User: The target is a bacterial carrier domain-containing protein, possibly a single domain: MDKGEIAAVVRRELQRIAPEADIEALDPDGDVREELDIDSMDLLRFVTALDAELGVSVPESDYRRIATVRGCTDYLAEKLAQRAAQRAAQGRR

The starting binder is a nanobody: QLQLVESGGGLVQAGGSMRLSCAASRNVANHIMGWHRQAPGKQRELVAKILRTTPEYADSVKGRFTISRDNTKNTVYLQMNSLKVEDTAVYYCAAQRLRSGETYWGQGTQVTVSS

Where do they meet?

Expert: At an acidic patch of helices and loops, including target Glu20, Asp22, Glu34, Glu35 and Asp37. Numbering is sequential along each chain, not by antibody convention. All structures and binding changes here are computed, not measured.

User: The first trial is H31R/R97Q. In CDR1, His31 grazes target Glu34; in CDR3, Arg97 bonds to Glu34's backbone and salt-bridges target Asp37. Gain, loss, or wash?

Expert: A predicted gain, making this the running best. Arg31 salt-bridges Glu34, while Gln97 rests against Asp37. The new charge pair may help, but neither swap is isolated.

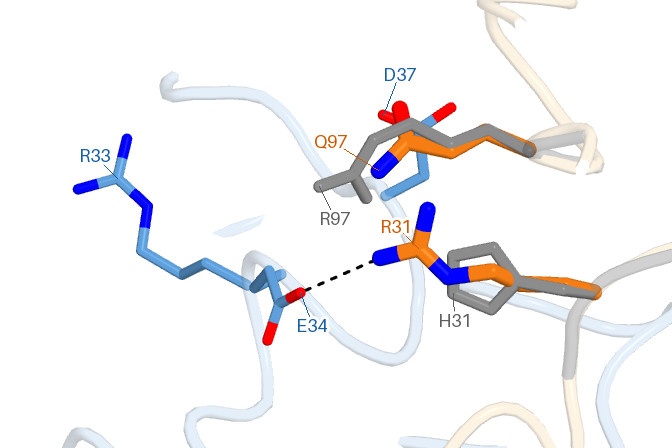
H31R/R97Q near target Glu34 and Asp37, with old side chains gray, new ones orange and target residues blue. These views use one predicted model apiece and draw its polar contacts as dashes; the description keeps to bonds found in a majority of the models.

User: Binder Ala29 brushes target Ala25, and Arg52 in CDR2 lies against target Asp22. True or false: A29F/R52G boosts affinity.

Expert: False; predicted affinity falls sharply, and no reliable pose emerges. Added bulk or the lost arginine could be responsible.

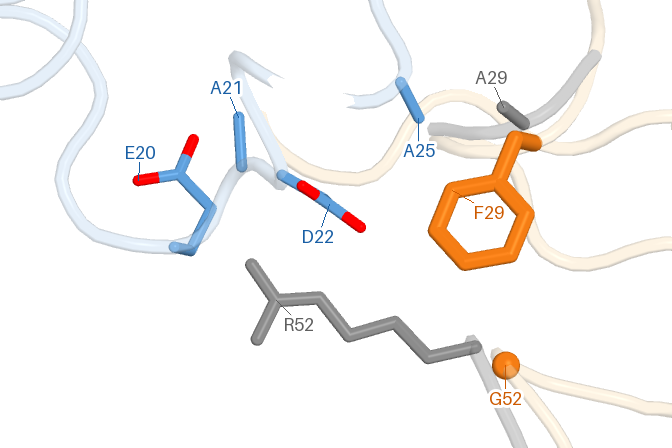
A29F/R52G near target Asp22 and Ala25.

User: Binder Ser100 hydrogen-bonds to target Asp37 through both backbone and side chain. Is S100K better than the running best?

Expert: No, it is a poorer binder in the prediction. Lys100 keeps the backbone bond and salt-bridges Asp37, so the contacts don't readily explain the loss.

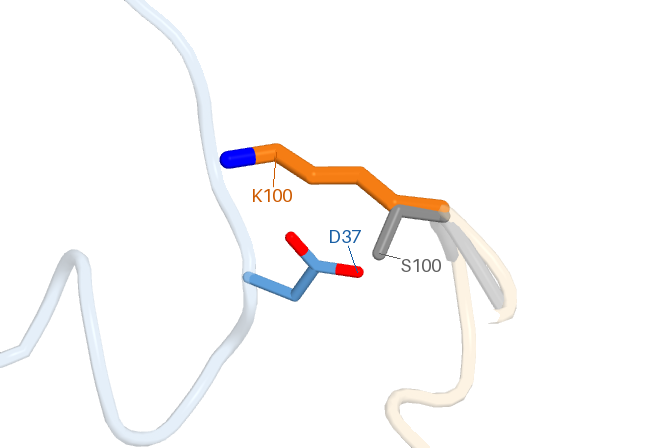
S100K beside target Asp37.

User: Binder Asn30 nestles against target Ala21 and Asp22, bonding to the latter's backbone. What is the effect of N30R?

Expert: Negative, and strongly so, in the prediction. There is no dependable pose; a long arginine probably cannot reproduce the short amide's close fit.

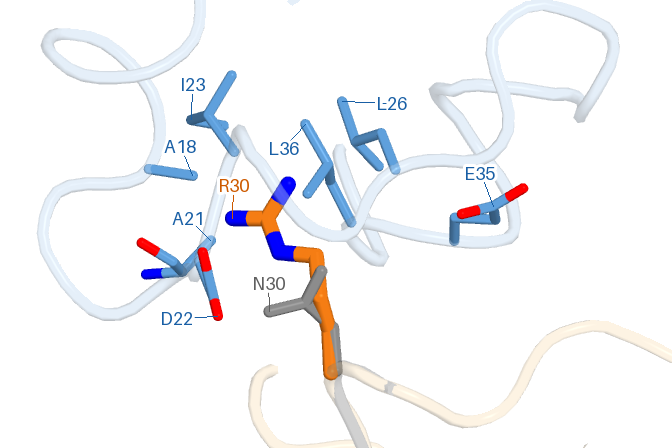
N30R laid onto the earlier pose, near target Ala21, Asp22 and Leu36.

User: Next is N27R/R52W/Q97H/S100N. Binder Asn27 hydrogen-bonds to target Glu35 and Ala25's backbone. Arg52 touches target Asp22, while Gln97 and Ser100 meet target Asp37. Gain, loss, or wash?

Expert: A large predicted loss, with the binder's placement uncertain. Losing Asn27's bonds may matter, though any of the swaps could contribute.

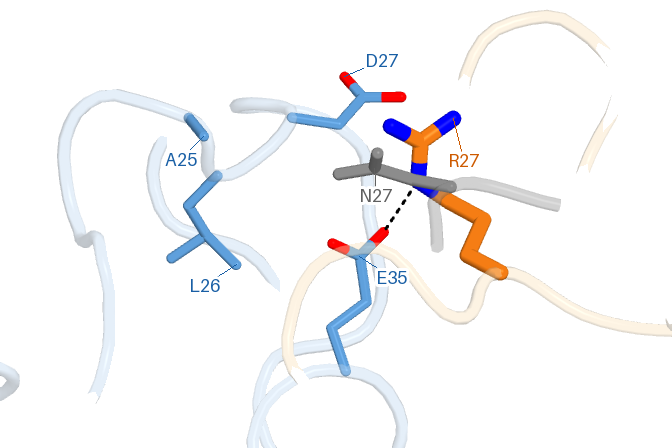
N27R near target Ala25, Asp27 and Glu35.

User: N27D/R31Y/R52G/Q97M replaces the same Asn27, Arg52 and Gln97, plus Arg31, which pairs with target Glu34. True or false: affinity rises.

Expert: False; modelled affinity drops steeply, leaving no trustworthy pose. Removing two positive charges and adding a negative one plausibly suits this acidic surface badly.

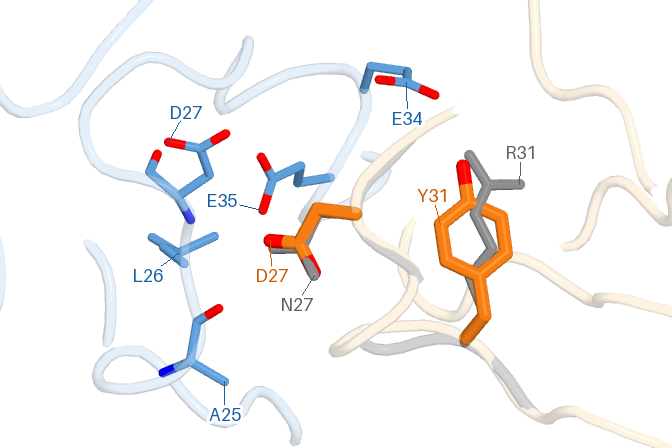
N27D and R31Y laid onto the earlier pose, near target Asp27, Glu34 and Glu35.

User: Q97G removes a binder side chain resting on target Asp37. Does it beat the running best?

Expert: Yes, it is predicted to bind better and is carried forward. Gly97 hardly contacts Asp37, but binder Leu98's backbone now bonds to it. Binder Arg31 gains a bond to target Glu34's backbone, and binder Arg99 reaches target Ile38 while losing its bond to Asp37's backbone. Glycine may let the loop settle more comfortably.

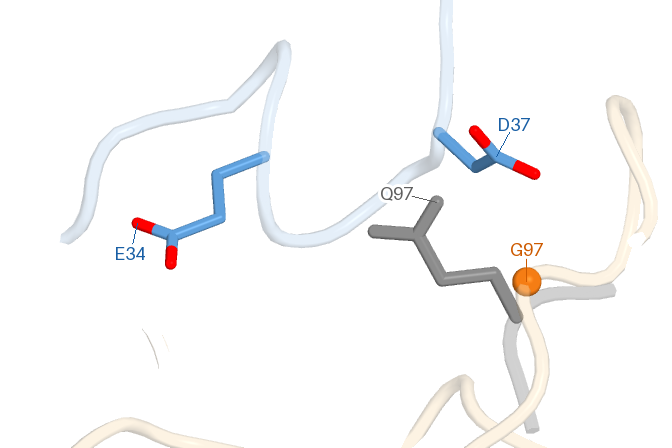
Q97G near target Glu34 and Asp37.

User: Binder Leu51 has no lasting target contact, and Gly97 only skims target Asp37. What does L51V/G97R do to binding?

Expert: Negative, by the prediction. Arg97 salt-bridges target Glu34 and Asp37, yet the bonds just gained by binder Arg31 and Leu98 disappear. Extra salt bridges apparently don't guarantee a better fit, although L51V may share the blame.

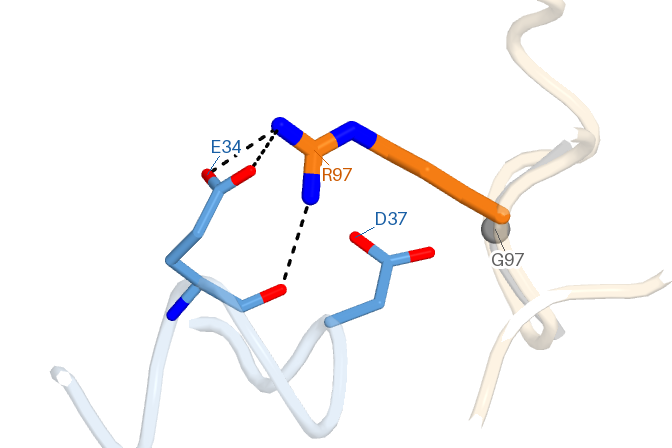
G97R near target Glu34 and Asp37.

User: Now V28I/R31F/E56D/S100K. Binder Val28 and Glu56 lack consistent target contacts, Arg31 bonds to target Glu34's backbone, and Ser100 bonds to target Asp37. Gain, loss, or wash?

Expert: A computed gain, and all four swaps join the running best. Phe31 lies against target Glu34 and Glu35. Lys100 retains the backbone bond to Asp37 and salt-bridges target Asp39 and Asp42, while Ile28 and Asp56 stay uninvolved. S100K loses on its own in the earlier design, so its different partners here suggest that context matters, but no single swap can take the credit.

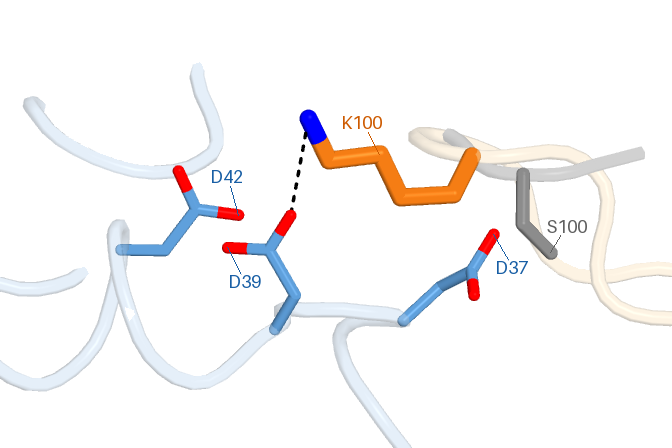
S100K near target Asp37, Asp39 and Asp42.

User: F31Y/G97R changes the ring against target Glu34 and Glu35, and the glycine beside target Asp37. True or false: it strengthens binding.

Expert: False; expected affinity is far lower, with no convincing pose. Arginine at 97 again accompanies a loss, perhaps by crowding the loop, though tyrosine's hydroxyl could also interfere.

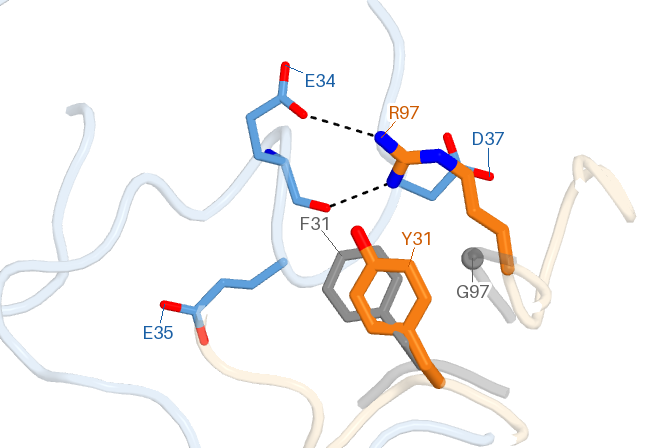
F31Y/G97R near target Glu34, Glu35 and Asp37.

User: Binder Leu98 leans on target Glu20. Is the L98N version the better binder?

Expert: No, it is predicted to be much poorer. Asn98 makes only glancing contact with target Glu20 and Asp37, and a new salt bridge from binder Arg52 to target Asp22 doesn't compensate. Leucine probably supplies useful nonpolar contact with the glutamate's carbon atoms.

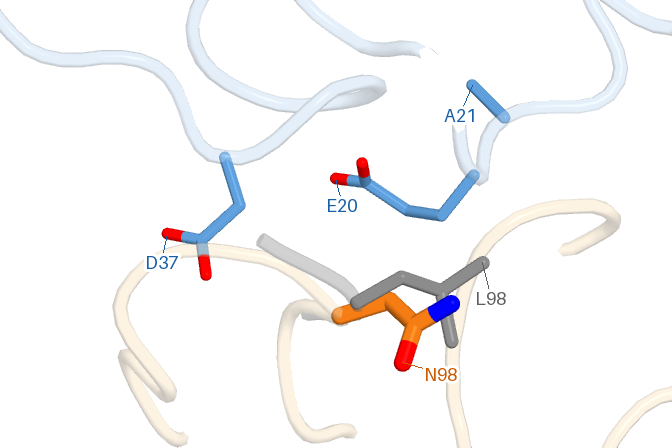
L98N near target Glu20, Ala21 and Asp37.

User: Consider D56E/Q96E/G97R/K100R. Binder Asp56 and Gln96 have no regular target partners, Gly97 skims target Asp37, and Lys100 bridges target Asp39 and Asp42. The effect?

Expert: Negative: a large predicted drop. Without a reliable pose the cause is unclear, but a new acid and bulkier side chains may unsettle CDR3.

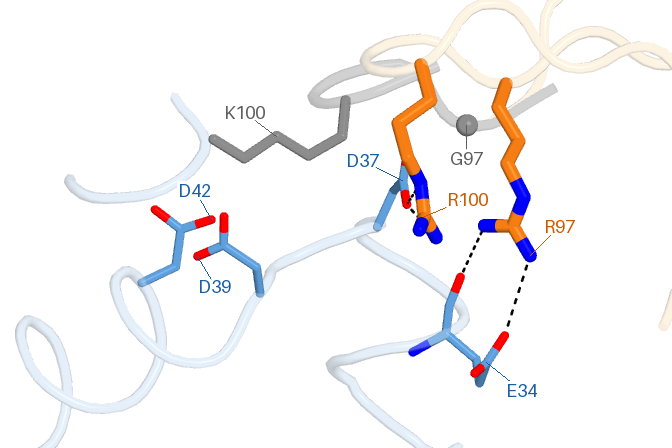
G97R and K100R near target Glu34, Asp37, Asp39 and Asp42.

User: In R52Y/L98K/R99Y/E102Y, the outgoing Arg52 and Leu98 contact target Glu20. Arg99 salt-bridges target Glu20 and Asp42, and Glu102's backbone bonds to target Asp37. Gain, loss, or wash?

Expert: A heavy loss in modelled binding. Tyr52, Lys98 and Tyr99 all hydrogen-bond to the target's backbone around Glu20, but Arg99's salt bridges vanish and Tyr102 scarcely reaches Asp37. The lost charge pairs are a plausible cause, though not an isolated one.

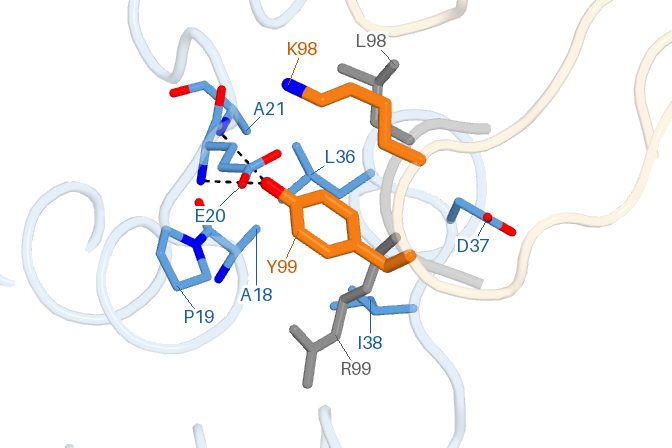
L98K and R99Y near target Ala18, Pro19, Glu20 and Asp37.

User: K100G removes the lysine that contacts target Asp37 and bridges Asp39 and Asp42. True or false: affinity improves.

Expert: False; computed affinity goes far down. Gly100 holds no stable target contact, and binder Leu2 and Phe31 lose interactions with target Glu34. The lysine seems to anchor this version of the loop.

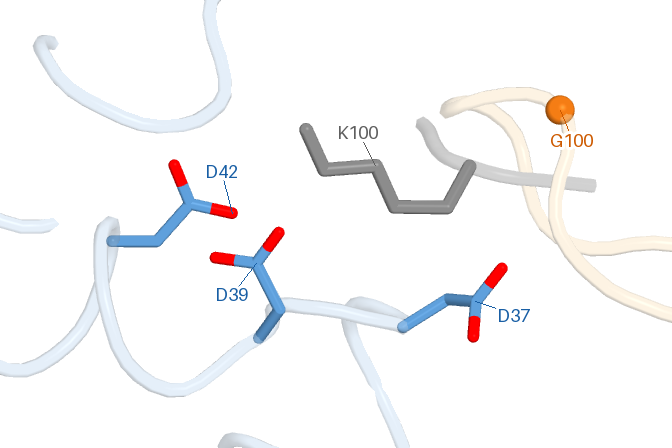
K100G near target Asp37, Asp39 and Asp42.

User: R52V/K100F replaces that same lysine, along with the arginine bonded to target Glu20's backbone. Does it outdo the running best?

Expert: No, it is expected to bind far more weakly, and its pose is unresolved. Neither nonpolar side chain can make those polar interactions, which likely contributes.

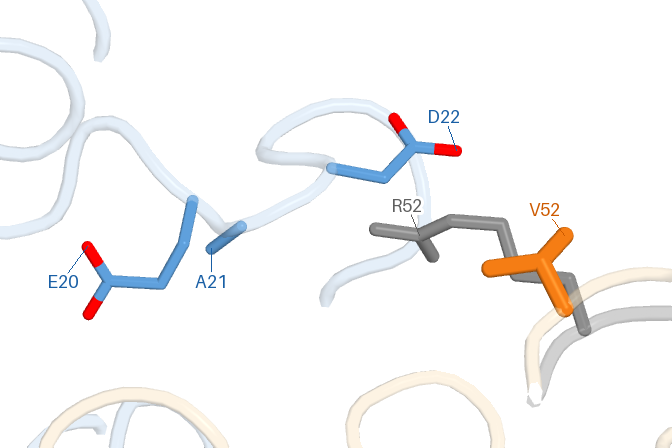
R52V laid onto the earlier pose, near target Glu20, Ala21 and Asp22.

User: Take F31Y/D56E/G97M/K100S. Binder Phe31 covers target Glu34 and Glu35, Asp56 is uninvolved, Gly97 skims target Asp37, and Lys100 pairs with target Asp39 and Asp42. In a word?

Expert: Negative, by a wide predicted margin. Tyr31 bonds to Glu34's backbone, Met97 and Ser100 contact Asp37, and Glu56 stays uninvolved. Losing the ring's packing and the lysine's salt bridges may outweigh these replacements.

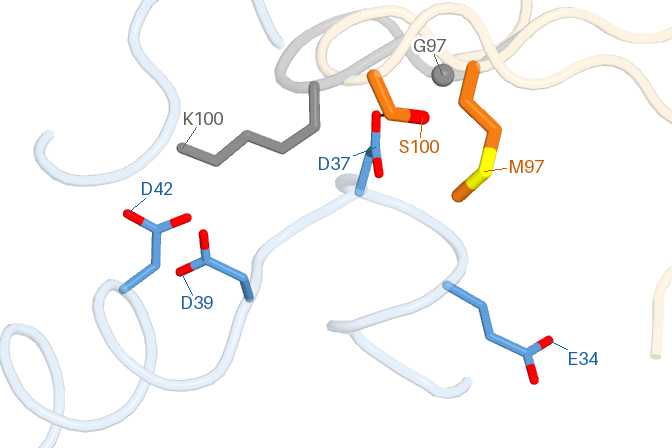
G97M and K100S near target Glu34, Asp37, Asp39 and Asp42.

User: Which design is best overall?

Expert: The one carrying V28I/H31F/E56D/R97G/S100K, with a confidently modelled interface and far better predicted binding than the start: QLQLVESGGGLVQAGGSMRLSCAASRNIANFIMGWHRQAPGKQRELVAKILRTTPDYADSVKGRFTISRDNTKNTVYLQMNSLKVEDTAVYYCAAQGLRKGETYWGQGTQVTVSS

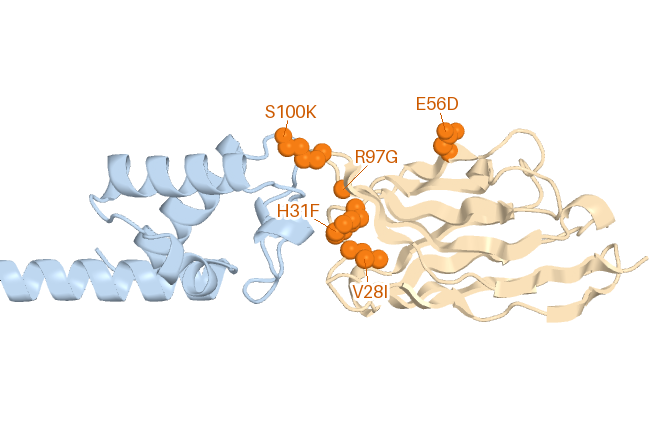
The whole final complex, with the target pale blue, the binder pale orange and changed side chains as orange spheres.

User: What does this target want from a binder?

Expert: The predictions favor well-placed positive charges in CDR3: Arg99 reaching target Glu20 and Asp42, and Lys100, given the final design's surroundings, reaching target Asp39 and Asp42. The backbone of binder residues 99 to 102 holds target Asp37. Nearby, they favor nonpolar Leu98 and tiny Gly97.

In CDR1, they favor the short amide of Asn30. The best design also uses Asn27 and Arg52 for hydrogen bonds and Phe31 for packing, although those positions only change alongside others.

They disfavor arginine at binder position 30, asparagine at 98, bulk at 97, and stripping the charges from 99 and 100. Even on this acidic surface, extra positive charge appears to help only where it fits.